# Nanobody mutations against an NlpC/P60 domain-containing protein

Target, an NlpC/P60 domain-containing protein from Hydrogenovibrio: MLARLPHFGKLSALLALAALQSLWLAGCASTPPKQVGYPIHHTQSYPKLKTNFANTQAVKKKLLREYSQWKQTPYRYGGETKKGIDCSAFVQTTFKQQFGLILPRTTKQQVTAGHYVPMSKLQPGDVVFFNIGLGVFNSGHHNGIYLGNHHFMHASSSEGVTISSLDNDFWRRHYWTARRIGTSLAQKP

Starting nanobody, numbered sequentially like the target: QVQLQESGGGLVQAGGSLRLSCAASGSISNINRMDWDRQAPGKQRELVATILSDGFILYADSVKGRFTISRDNAKNTVYLQMNSLKPEDTAVYYCNAGVLGGGPRSRSYWGQGTQVTVSS

A model of the two together, with the target as the first chain:
């Protein structure tokens, strides 16, 4: 199937995809081009959390349910629907639908939500952010939701809603930071 | 222009096995992801398994350890081996392919679906 074609090509296709993604990902430019520091910014409080975020299997199950419903939804800058959705809208929609958490609309606002997470401590549900500027000014930011095993789901400008690898050269090179949003209110011994 | 053709569904007793196949044809050089999804009556469609061109495989927790996704590159075919089937596995199973370079009008390709019915 995939390798039936001359897919030595797998590596070439992945590299080509990474290059194409870099050109199209600037469409998430709803965030400001520059951000000084990381102010602590918590999500709006909810009276009830529907998922214990310490239970990573429960979190992953809900993420995969959302992925199944949205996969291949086309990318659209500013989009919020099944006709087209952008990267931060997909993150926002996922958190609302699966966890009952209302996140801000834009990548700029989302990157200040919750708490910083180093890459070595990523767990399912953490929001990962990328700096994917093109040209003279770097104004492009992108994000997605970590699924585990170095993979994340996101609205890709080249593939729509899909799963990509943090070990891919493009995503690894552009990795910026991560935030854990559904946190201490859900953690009980 | 990708066509997906599923086969292998049917009626099986609980504890039994089935192997689903999804053969791809047409302009398949840009396929970078193949999924199996399922939808039971009255429920949301859910991901069952995915395989990426980089070899990454993901299973839903409900099928992990019982189902195996694999591919045969010579036949352009992805398989779902389903063992230890349970009545809750009853659903229409769909093959879904994602392609590189979809751009703002990114599209995926779906098979027609194949019914799997597990009787108790």
């Amino acid at each position: 199937m995939l390798a039936r074609l001359p897919h030595f090509g797998k590596l070439s296709a992945l590299l080509a995809l990474a290059a194409l993604q870099s050109l199209w990902l600037a469409g998430c430019a709803s965030t400001p081009p520059k951000q000084v520091g990381y102010p602590i910014h918590h999500t709006q409080s909810y009276p009830k959390l529907k998922t214990n975020f310490a239970n990573t299997q429960a979190v992953k199950k809900k993420l995969l349910r959302e992925y199944s419903q949205w996969k291949q939804t086309p990318y659209r800058y500013g989009g919020e629907t099944k006709k087209g959705i952008d990267c931060s809208a997909f993150v926002q929609t996922t958190f609302k639908q699966q966890f009952g958490l209302i996140l801000p609309r834009t990548t700029k606002q989302q990157v200040t939500a919750g708490h910083y997470v180093p890459m070595s401590k990523l767990q399912p549900g953490d929001v990962v952010f990328f700096n994917i500027g093109l040209g003279v000014f770097n104004s492009g930011h992108h994000n997605g939701i970590y699924l585990g095993n170095h993979h994340f789901m996101h609205a890709s400008s080249s593939e729509g809603v899909t799963i990509s690898s943090l070990d891919n050269d493009f995503w690894r090179r552009h990795y910026w930071t991560a935030r854990r949003i559904g946190t201490s209110l859900a953690q009980k011994p | 222009q990708v066509q997906l053709q599923e086969s292998g569904g049917g009626l099986v007793q609980a504890g039994g096995s089935l192997r689903l196949s999804c053969a791809a044809s047409g302009s398949i050089s840009n396929i970078n992801r193949m999924d199996w999804d399922r939808q039971a009556p009255g429920k949301q469609r859910e991901l069952v398994a995915t395989i990426l061109s980089d070899g990454f495989i993901l299973y839903a927790d409900s099928v992990k350890g019982r189902f195996t996704i694999s591919r045969d590159n010579a036949k352009n075919t992805v398989y779902l081996q389903m063992n230890s089937l349970k009545p809750e596995d009853t659903a229409v199973y769909y093959c879904n392919a994602g392609v590189l370079g979809g751009g703002p009008r990114s599209r995926s390709y779906w098979g027609q679906g194949t019914q799997v019915t597990v009787s108790s």

All structures and outcomes here come from computer prediction, and real binding may differ.

## Asp35 to Gly

What happens when the binder's Asp35, in CDR1, becomes glycine?

Result: The mutant is inferior by the score. Asp35 forms a salt bridge with Lys71 in a target loop, and glycine has no side chain to offer. The mutant cannot be placed reliably, which suggests that this charge pair helps anchor the binder.

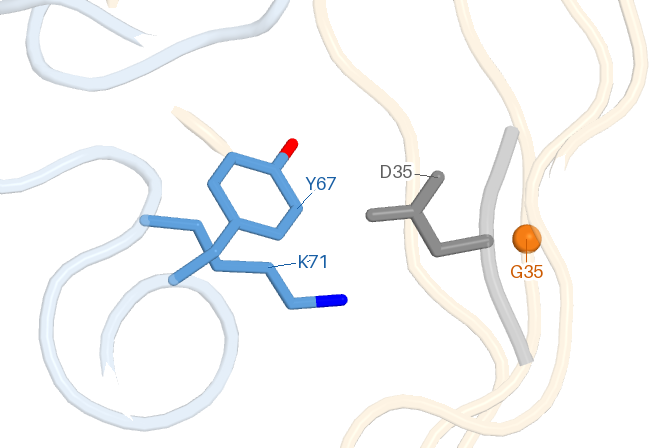
Asp35 to Gly near target Tyr67 and Lys71, with the old side chain gray, the new residue orange and the target's residues blue. Here and below, any dashes link polar atoms that lie close in one sampled model; the discussion ignores those that don't recur across predictions.

## Phe56 to Asn

How does the binder fare with asparagine for Phe56 in CDR2?

Result: This is a predicted loss. The phenylalanine ring rests against target Asn149 and His151. The smaller, polar asparagine probably cannot cover that surface, and the binding position becomes uncertain.

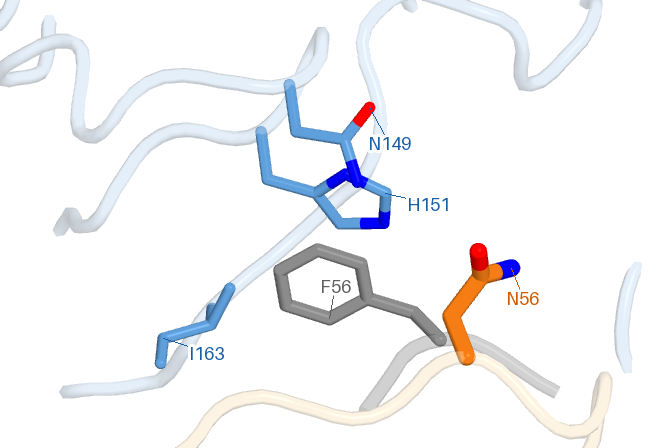
Phe56 to Asn beside target Asn149, His151 and Ile163.

## Leu58 to Ala and Val99 to Pro

What follows from alanine in CDR2 together with proline in CDR3?

Result: The pair is inferior by the score. Binder Leu58 touches Leu64 on a target helix, while Val99 has no consistent partner. No dependable complex emerges. Lost hydrophobic contact or a constrained CDR3 backbone could each be responsible.

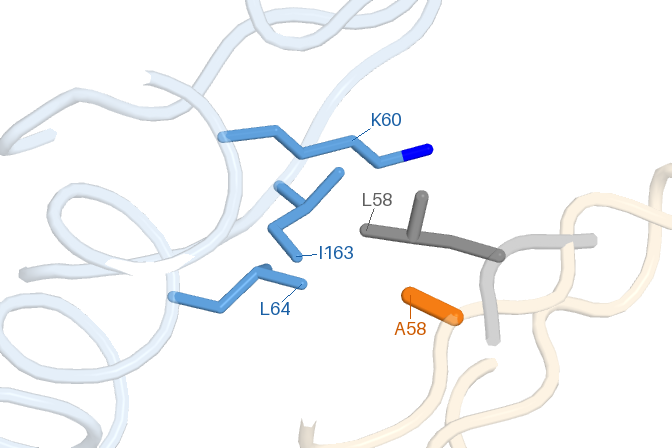
Leu58 to Ala with target Lys60, Leu64 and Ile163.

## Asp35 to Tyr

What does an aromatic ring do at binder position 35?

Result: It brings a predicted loss. Tyrosine can hydrogen-bond but lacks the charge for a salt bridge with target Lys71, and the placement is doubtful. With both a tiny and a large neutral residue faring worse, charge is the likely requirement.

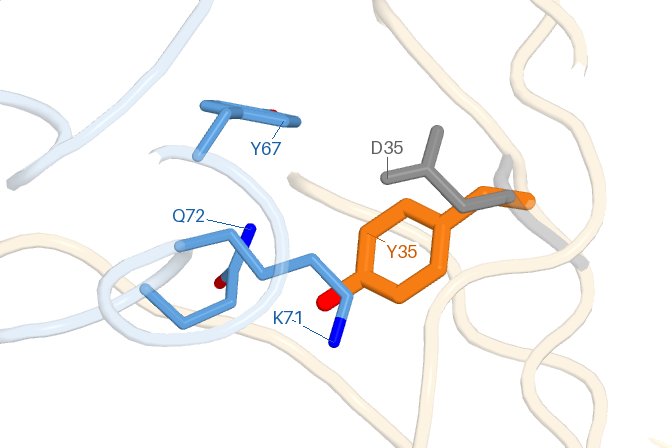
Asp35 to Tyr near target Tyr67, Lys71 and Gln72.

## Ser29 to Ala and Asp35 to Gly

How do these two CDR1 mutations behave together?

Result: The score puts this mutant below the working design, still the starting sequence. Binder Ser29 has no regular target contact, while Asp35 again gives up its bridge to target Lys71. The pose is unresolved, as with Gly35 alone, which could account for the loss.

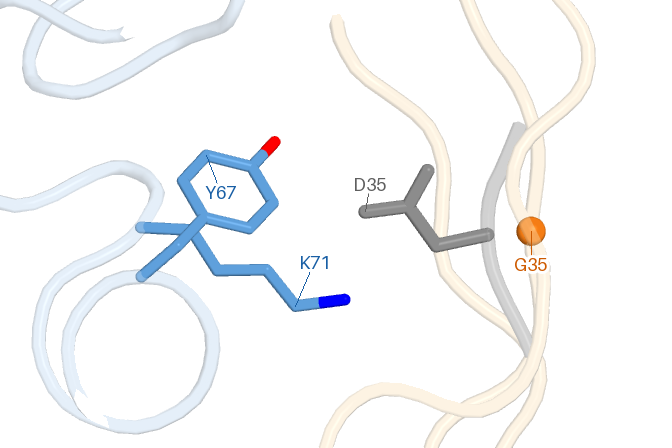
Asp35 to Gly, with target Tyr67 and Lys71 drawn.

## Gly98 to Asn and Ser106 to Ala

What if CDR3 gains an amide and gives up a hydroxyl?

Result: A large predicted gain makes this the working design. Binder Gly98 only grazes target Gln72, whereas Asn98 hydrogen-bonds to Glu159 on a target strand. Binder Ser106 hydrogen-bonds to the backbone of Glu159 and Gly160. Ala106 instead pairs its own backbone with that of target Ser158, while staying against Glu159. The binder also shifts, and neither mutation can be credited alone.

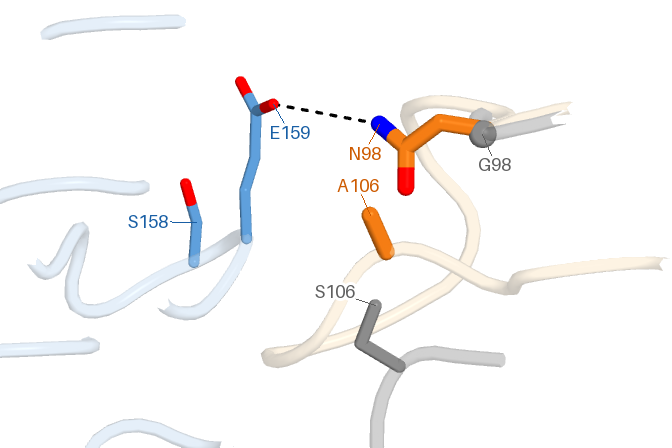
Ser106 to Ala and Gly98 to Asn around target Ser158 and Glu159.

## Leu58 to Gly

What is the effect of removing the side chain at binder position 58?

Result: The mutant is far inferior by the score. In the working design, Leu58 lies against target Leu64 and Ile163. Glycine leaves nothing to meet these hydrophobic residues and may loosen the backbone, plausibly explaining why no convincing pose is found.

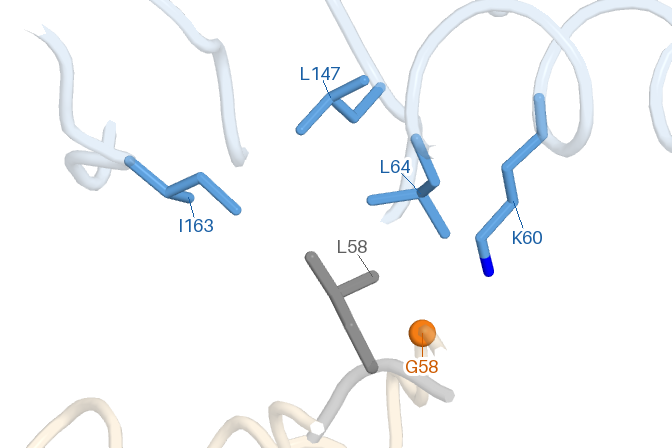
Leu58 to Gly facing target Lys60, Leu64, Leu147 and Ile163.

## Leu58 to Asn and Ser108 to Tyr

How does an amide in CDR2 combine with a ring in CDR3?

Result: The predicted loss is large. Asparagine is near leucine's size but poorly suited to target Leu64 and Ile163, while tyrosine replaces a binder serine that hydrogen-bonds to target Gln72. The complex cannot be modelled with confidence, and either change may contribute.

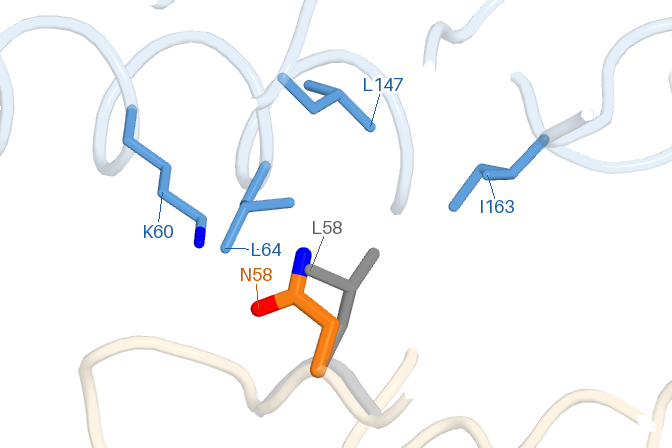
Leu58 to Asn near target Lys60, Leu64, Leu147 and Ile163.

## Ser108 to Asn

What does asparagine do at this CDR3 position?

Result: Far superior by the score, this mutant becomes the working design. Serine's hydrogen bond to target Gln72 gives way to close contact between Asn108 and the same residue. Binder Asn98 also loses its hydrogen bond to target Glu159. A snugger fit against Gln72 may help, though these contacts do not fully explain the gain.

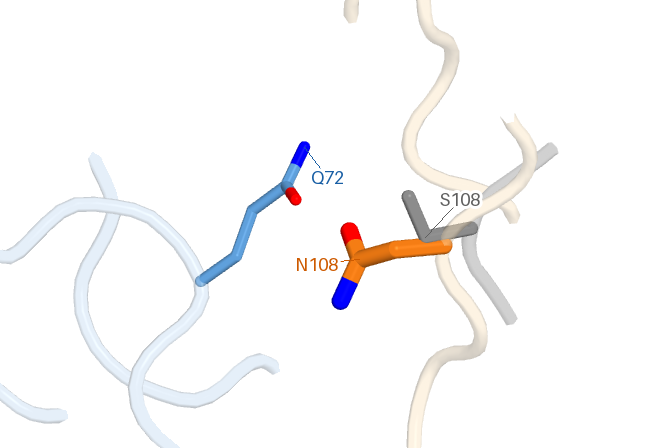
Ser108 to Asn next to target Gln72.

## Leu100 to Asn and Ala106 to Leu

What happens when CDR3 loses one leucine and gains another?

Result: A large loss is predicted. Binder Leu100 leans on target Glu159, but Asn100 finds no stable partner. Leu106 still touches Glu159 but lacks alanine's backbone bond to target Ser158. The binder shifts, losing hydrogen bonds from its Asn32 to Glu159 and its Trp110 to target Gln72. A new bond from binder Asn108 to Gln72 apparently does not compensate.

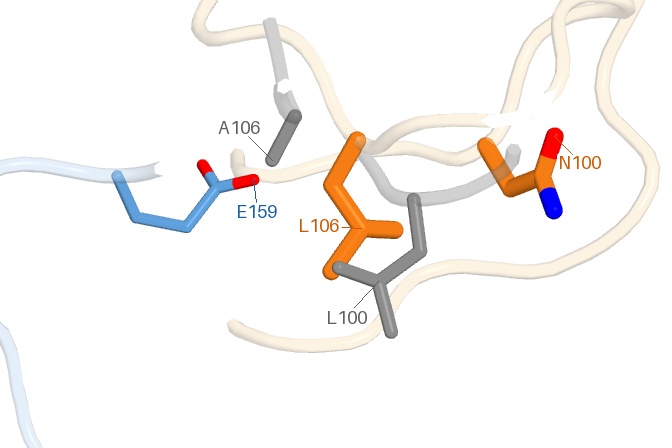
Ala106 to Leu and Leu100 to Asn around target Glu159.

## Asp54 to Val and Asn96 to Thr

How do branched side chains fare at these CDR2 and CDR3 sites?

Result: The score rates the mutant far inferior. Binder Asp54 hydrogen-bonds to target His151, and binder Asn96 to target Lys71 and Gln72. Valine's side chain cannot hydrogen-bond, and the shorter threonine may not reach. With the pose uncertain, their effects cannot be separated.

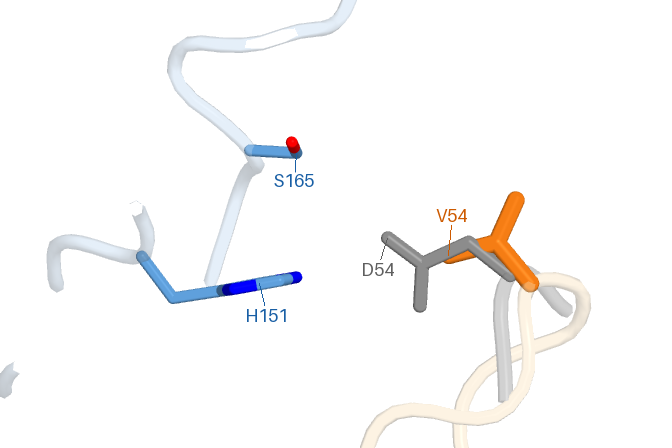
Asp54 to Val near target His151 and Ser165.

## Arg107 to His and Asn108 to Ser

What comes of changing these CDR3 neighbors together?

Result: The outcome is a large predicted loss. Neither residue at binder position 107 holds a target contact, and Ser108 only brushes target Gln72, where asparagine fits closely. The binder moves and its Trp110 loses hold of Gln72, although its Asn98 regains the bond to target Glu159. This agrees with the earlier preference for Asn108, but His107 may contribute.

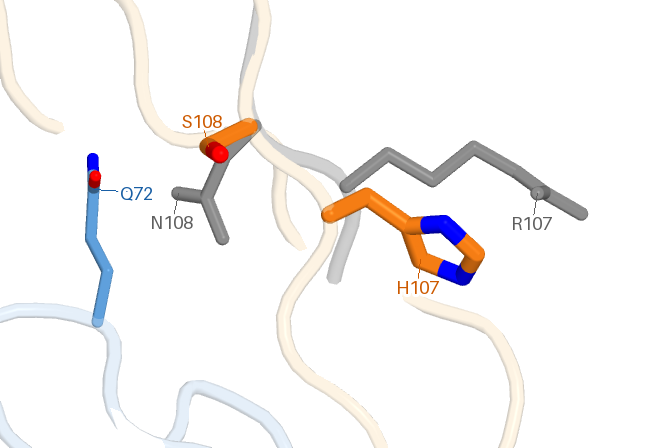
Asn108 to Ser and Arg107 to His, with target Gln72.

## Asn98 to Arg

What does a positive charge do at binder position 98?

Result: The mutant is inferior by the score. Asn98 now makes only slight contact with target Glu159, while arginine lies against it and forms a salt bridge. Binder Asn108 also gains a hydrogen bond to target Gln72. However, binder Leu47 and Asn96 lose contacts with target Lys71, and binder Trp110 loses its hydrogen bond to Gln72. These losses seem to outweigh the new bridge.

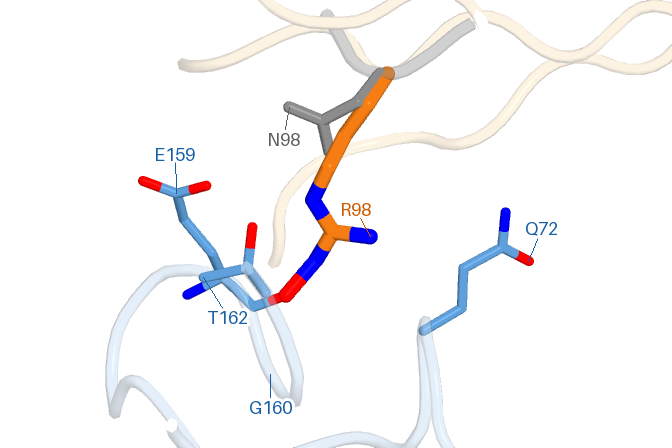
Asn98 to Arg among target Gln72, Glu159, Gly160 and Thr162.

## Asn98 to Tyr

And what does tyrosine do at the same position?

Result: It gives a large predicted loss. In place of asparagine's faint contact with target Glu159, tyrosine presses against target Gln72 and hydrogen-bonds to it. The binder shifts, breaking the bonds from its Asn32 to Glu159 and its Ala106 to target Ser158. As with arginine, a bulky residue here appears to win local contacts at the expense of others.

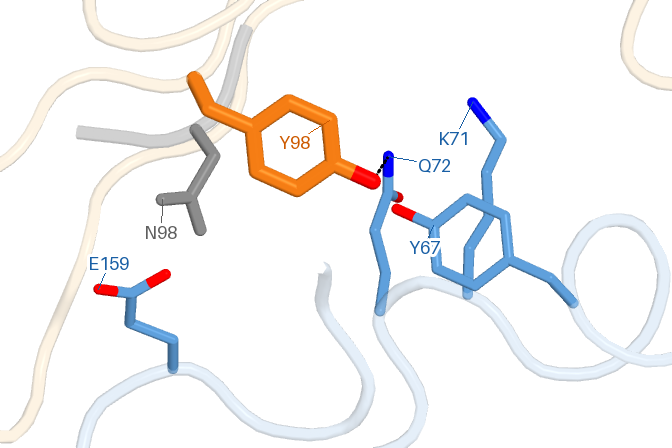
Asn98 to Tyr amid target Tyr67, Lys71, Gln72 and Glu159.

## Asp54 to Leu and Pro104 to Ser

How does leucine in CDR2 pair with serine in CDR3?

Result: This mutant is far inferior by the score. Leucine cannot reproduce the hydrogen bond from binder Asp54 to target His151. Binder Pro104 only skims target Ser158 but may hold CDR3 in shape. No trustworthy pose results, and the cause could be either mutation.

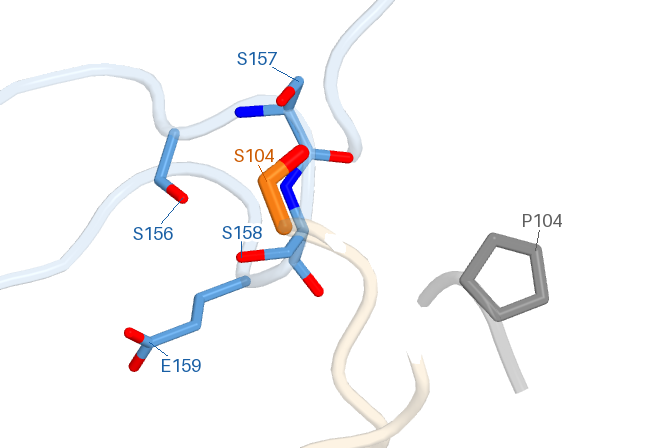
Pro104 to Ser beside target Ser156, Ser157, Ser158 and Glu159.

## Asn96 to Ile and Asn108 to Leu

What if two CDR3 amides become hydrophobic?

Result: The change is a large predicted loss. Ile96 scarcely reaches target Lys71 and lacks asparagine's hydrogen bonds to Lys71 and Gln72, though Leu108 still contacts Gln72. As the binder shifts, its Leu47 stops nestling against target Ser68 and Lys71, and its Ala106 loses the backbone bond to target Ser158. This polar loop probably needs polar partners, although neither mutation is tested alone.

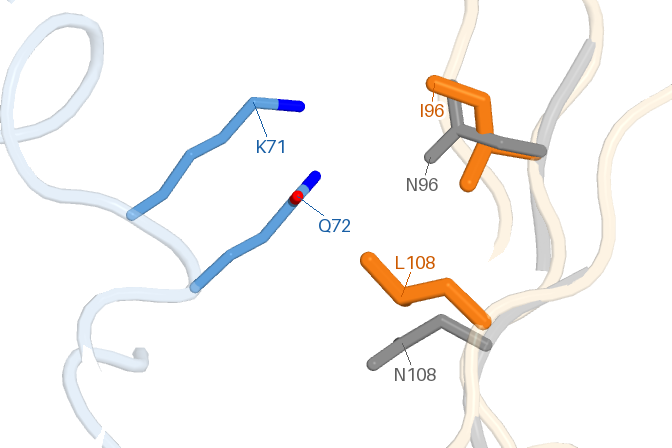
Asn108 to Leu and Asn96 to Ile near target Lys71 and Gln72.

## Tyr59 to His and Gly102 to Arg

What is the effect of histidine in CDR2 with arginine in CDR3?

Result: The mutant is superior by the score and becomes the working design. Binder position 59 only grazes target Leu64 before and after, and position 102 has no lasting target contact with either residue. The contacts do not explain this gain.

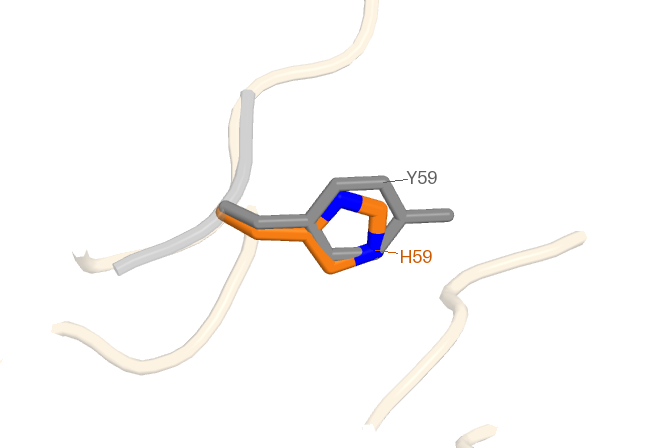
Tyr59 to His, with no target residue close enough to be drawn.

## What this target wants from a binder

The best design overall carries Tyr59 to His, Gly98 to Asn, Gly102 to Arg, Ser106 to Ala and Ser108 to Asn. It is far superior to the start by the score, and its interface is predicted with confidence.

Final nanobody: QVQLQESGGGLVQAGGSLRLSCAASGSISNINRMDWDRQAPGKQRELVATILSDGFILHADSVKGRFTISRDNAKNTVYLQMNSLKPEDTAVYYCNANVLGRGPRARNYWGQGTQVTVSS

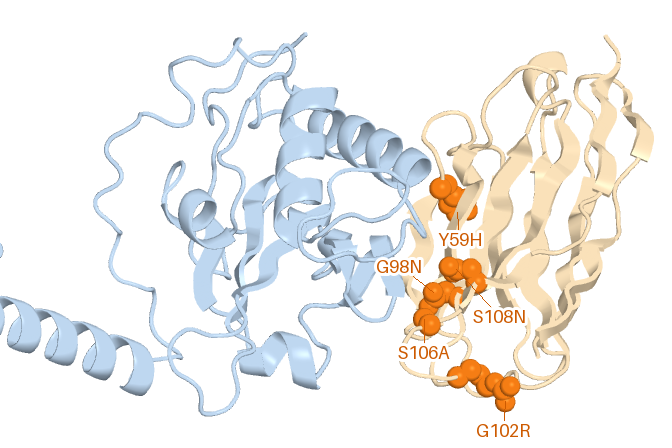
The final complex, with the target pale blue, the binder pale orange and side chains that differ from the start as orange spheres.

Around target Lys71 and Gln72, the predictions favor acidic and polar partners. Binder Asp35 and framework Asp37 form salt bridges with Lys71, Asn96 hydrogen-bonds to both residues, and Asn108 and Trp110 sit against Gln72. Framework Leu47 rests on target Tyr67, Ser68 and Lys71.

In CDR2, they favor substantial hydrophobic side chains: Leu58 against target Leu64, and Phe56 against target Asn149, His151 and Ile163. Binder Asp54 adds a hydrogen bond to His151, though its replacement is tested only in pairs.

Near target Glu159, they favor a hydrogen bond from binder Asn32, nonpolar contact from Leu100, and a small residue at 106 whose backbone meets target Ser158.

They disfavor removing the charge at binder position 35, shrinking 56 or 58, and adding bulk at 98, where even a new salt bridge comes with a predicted loss.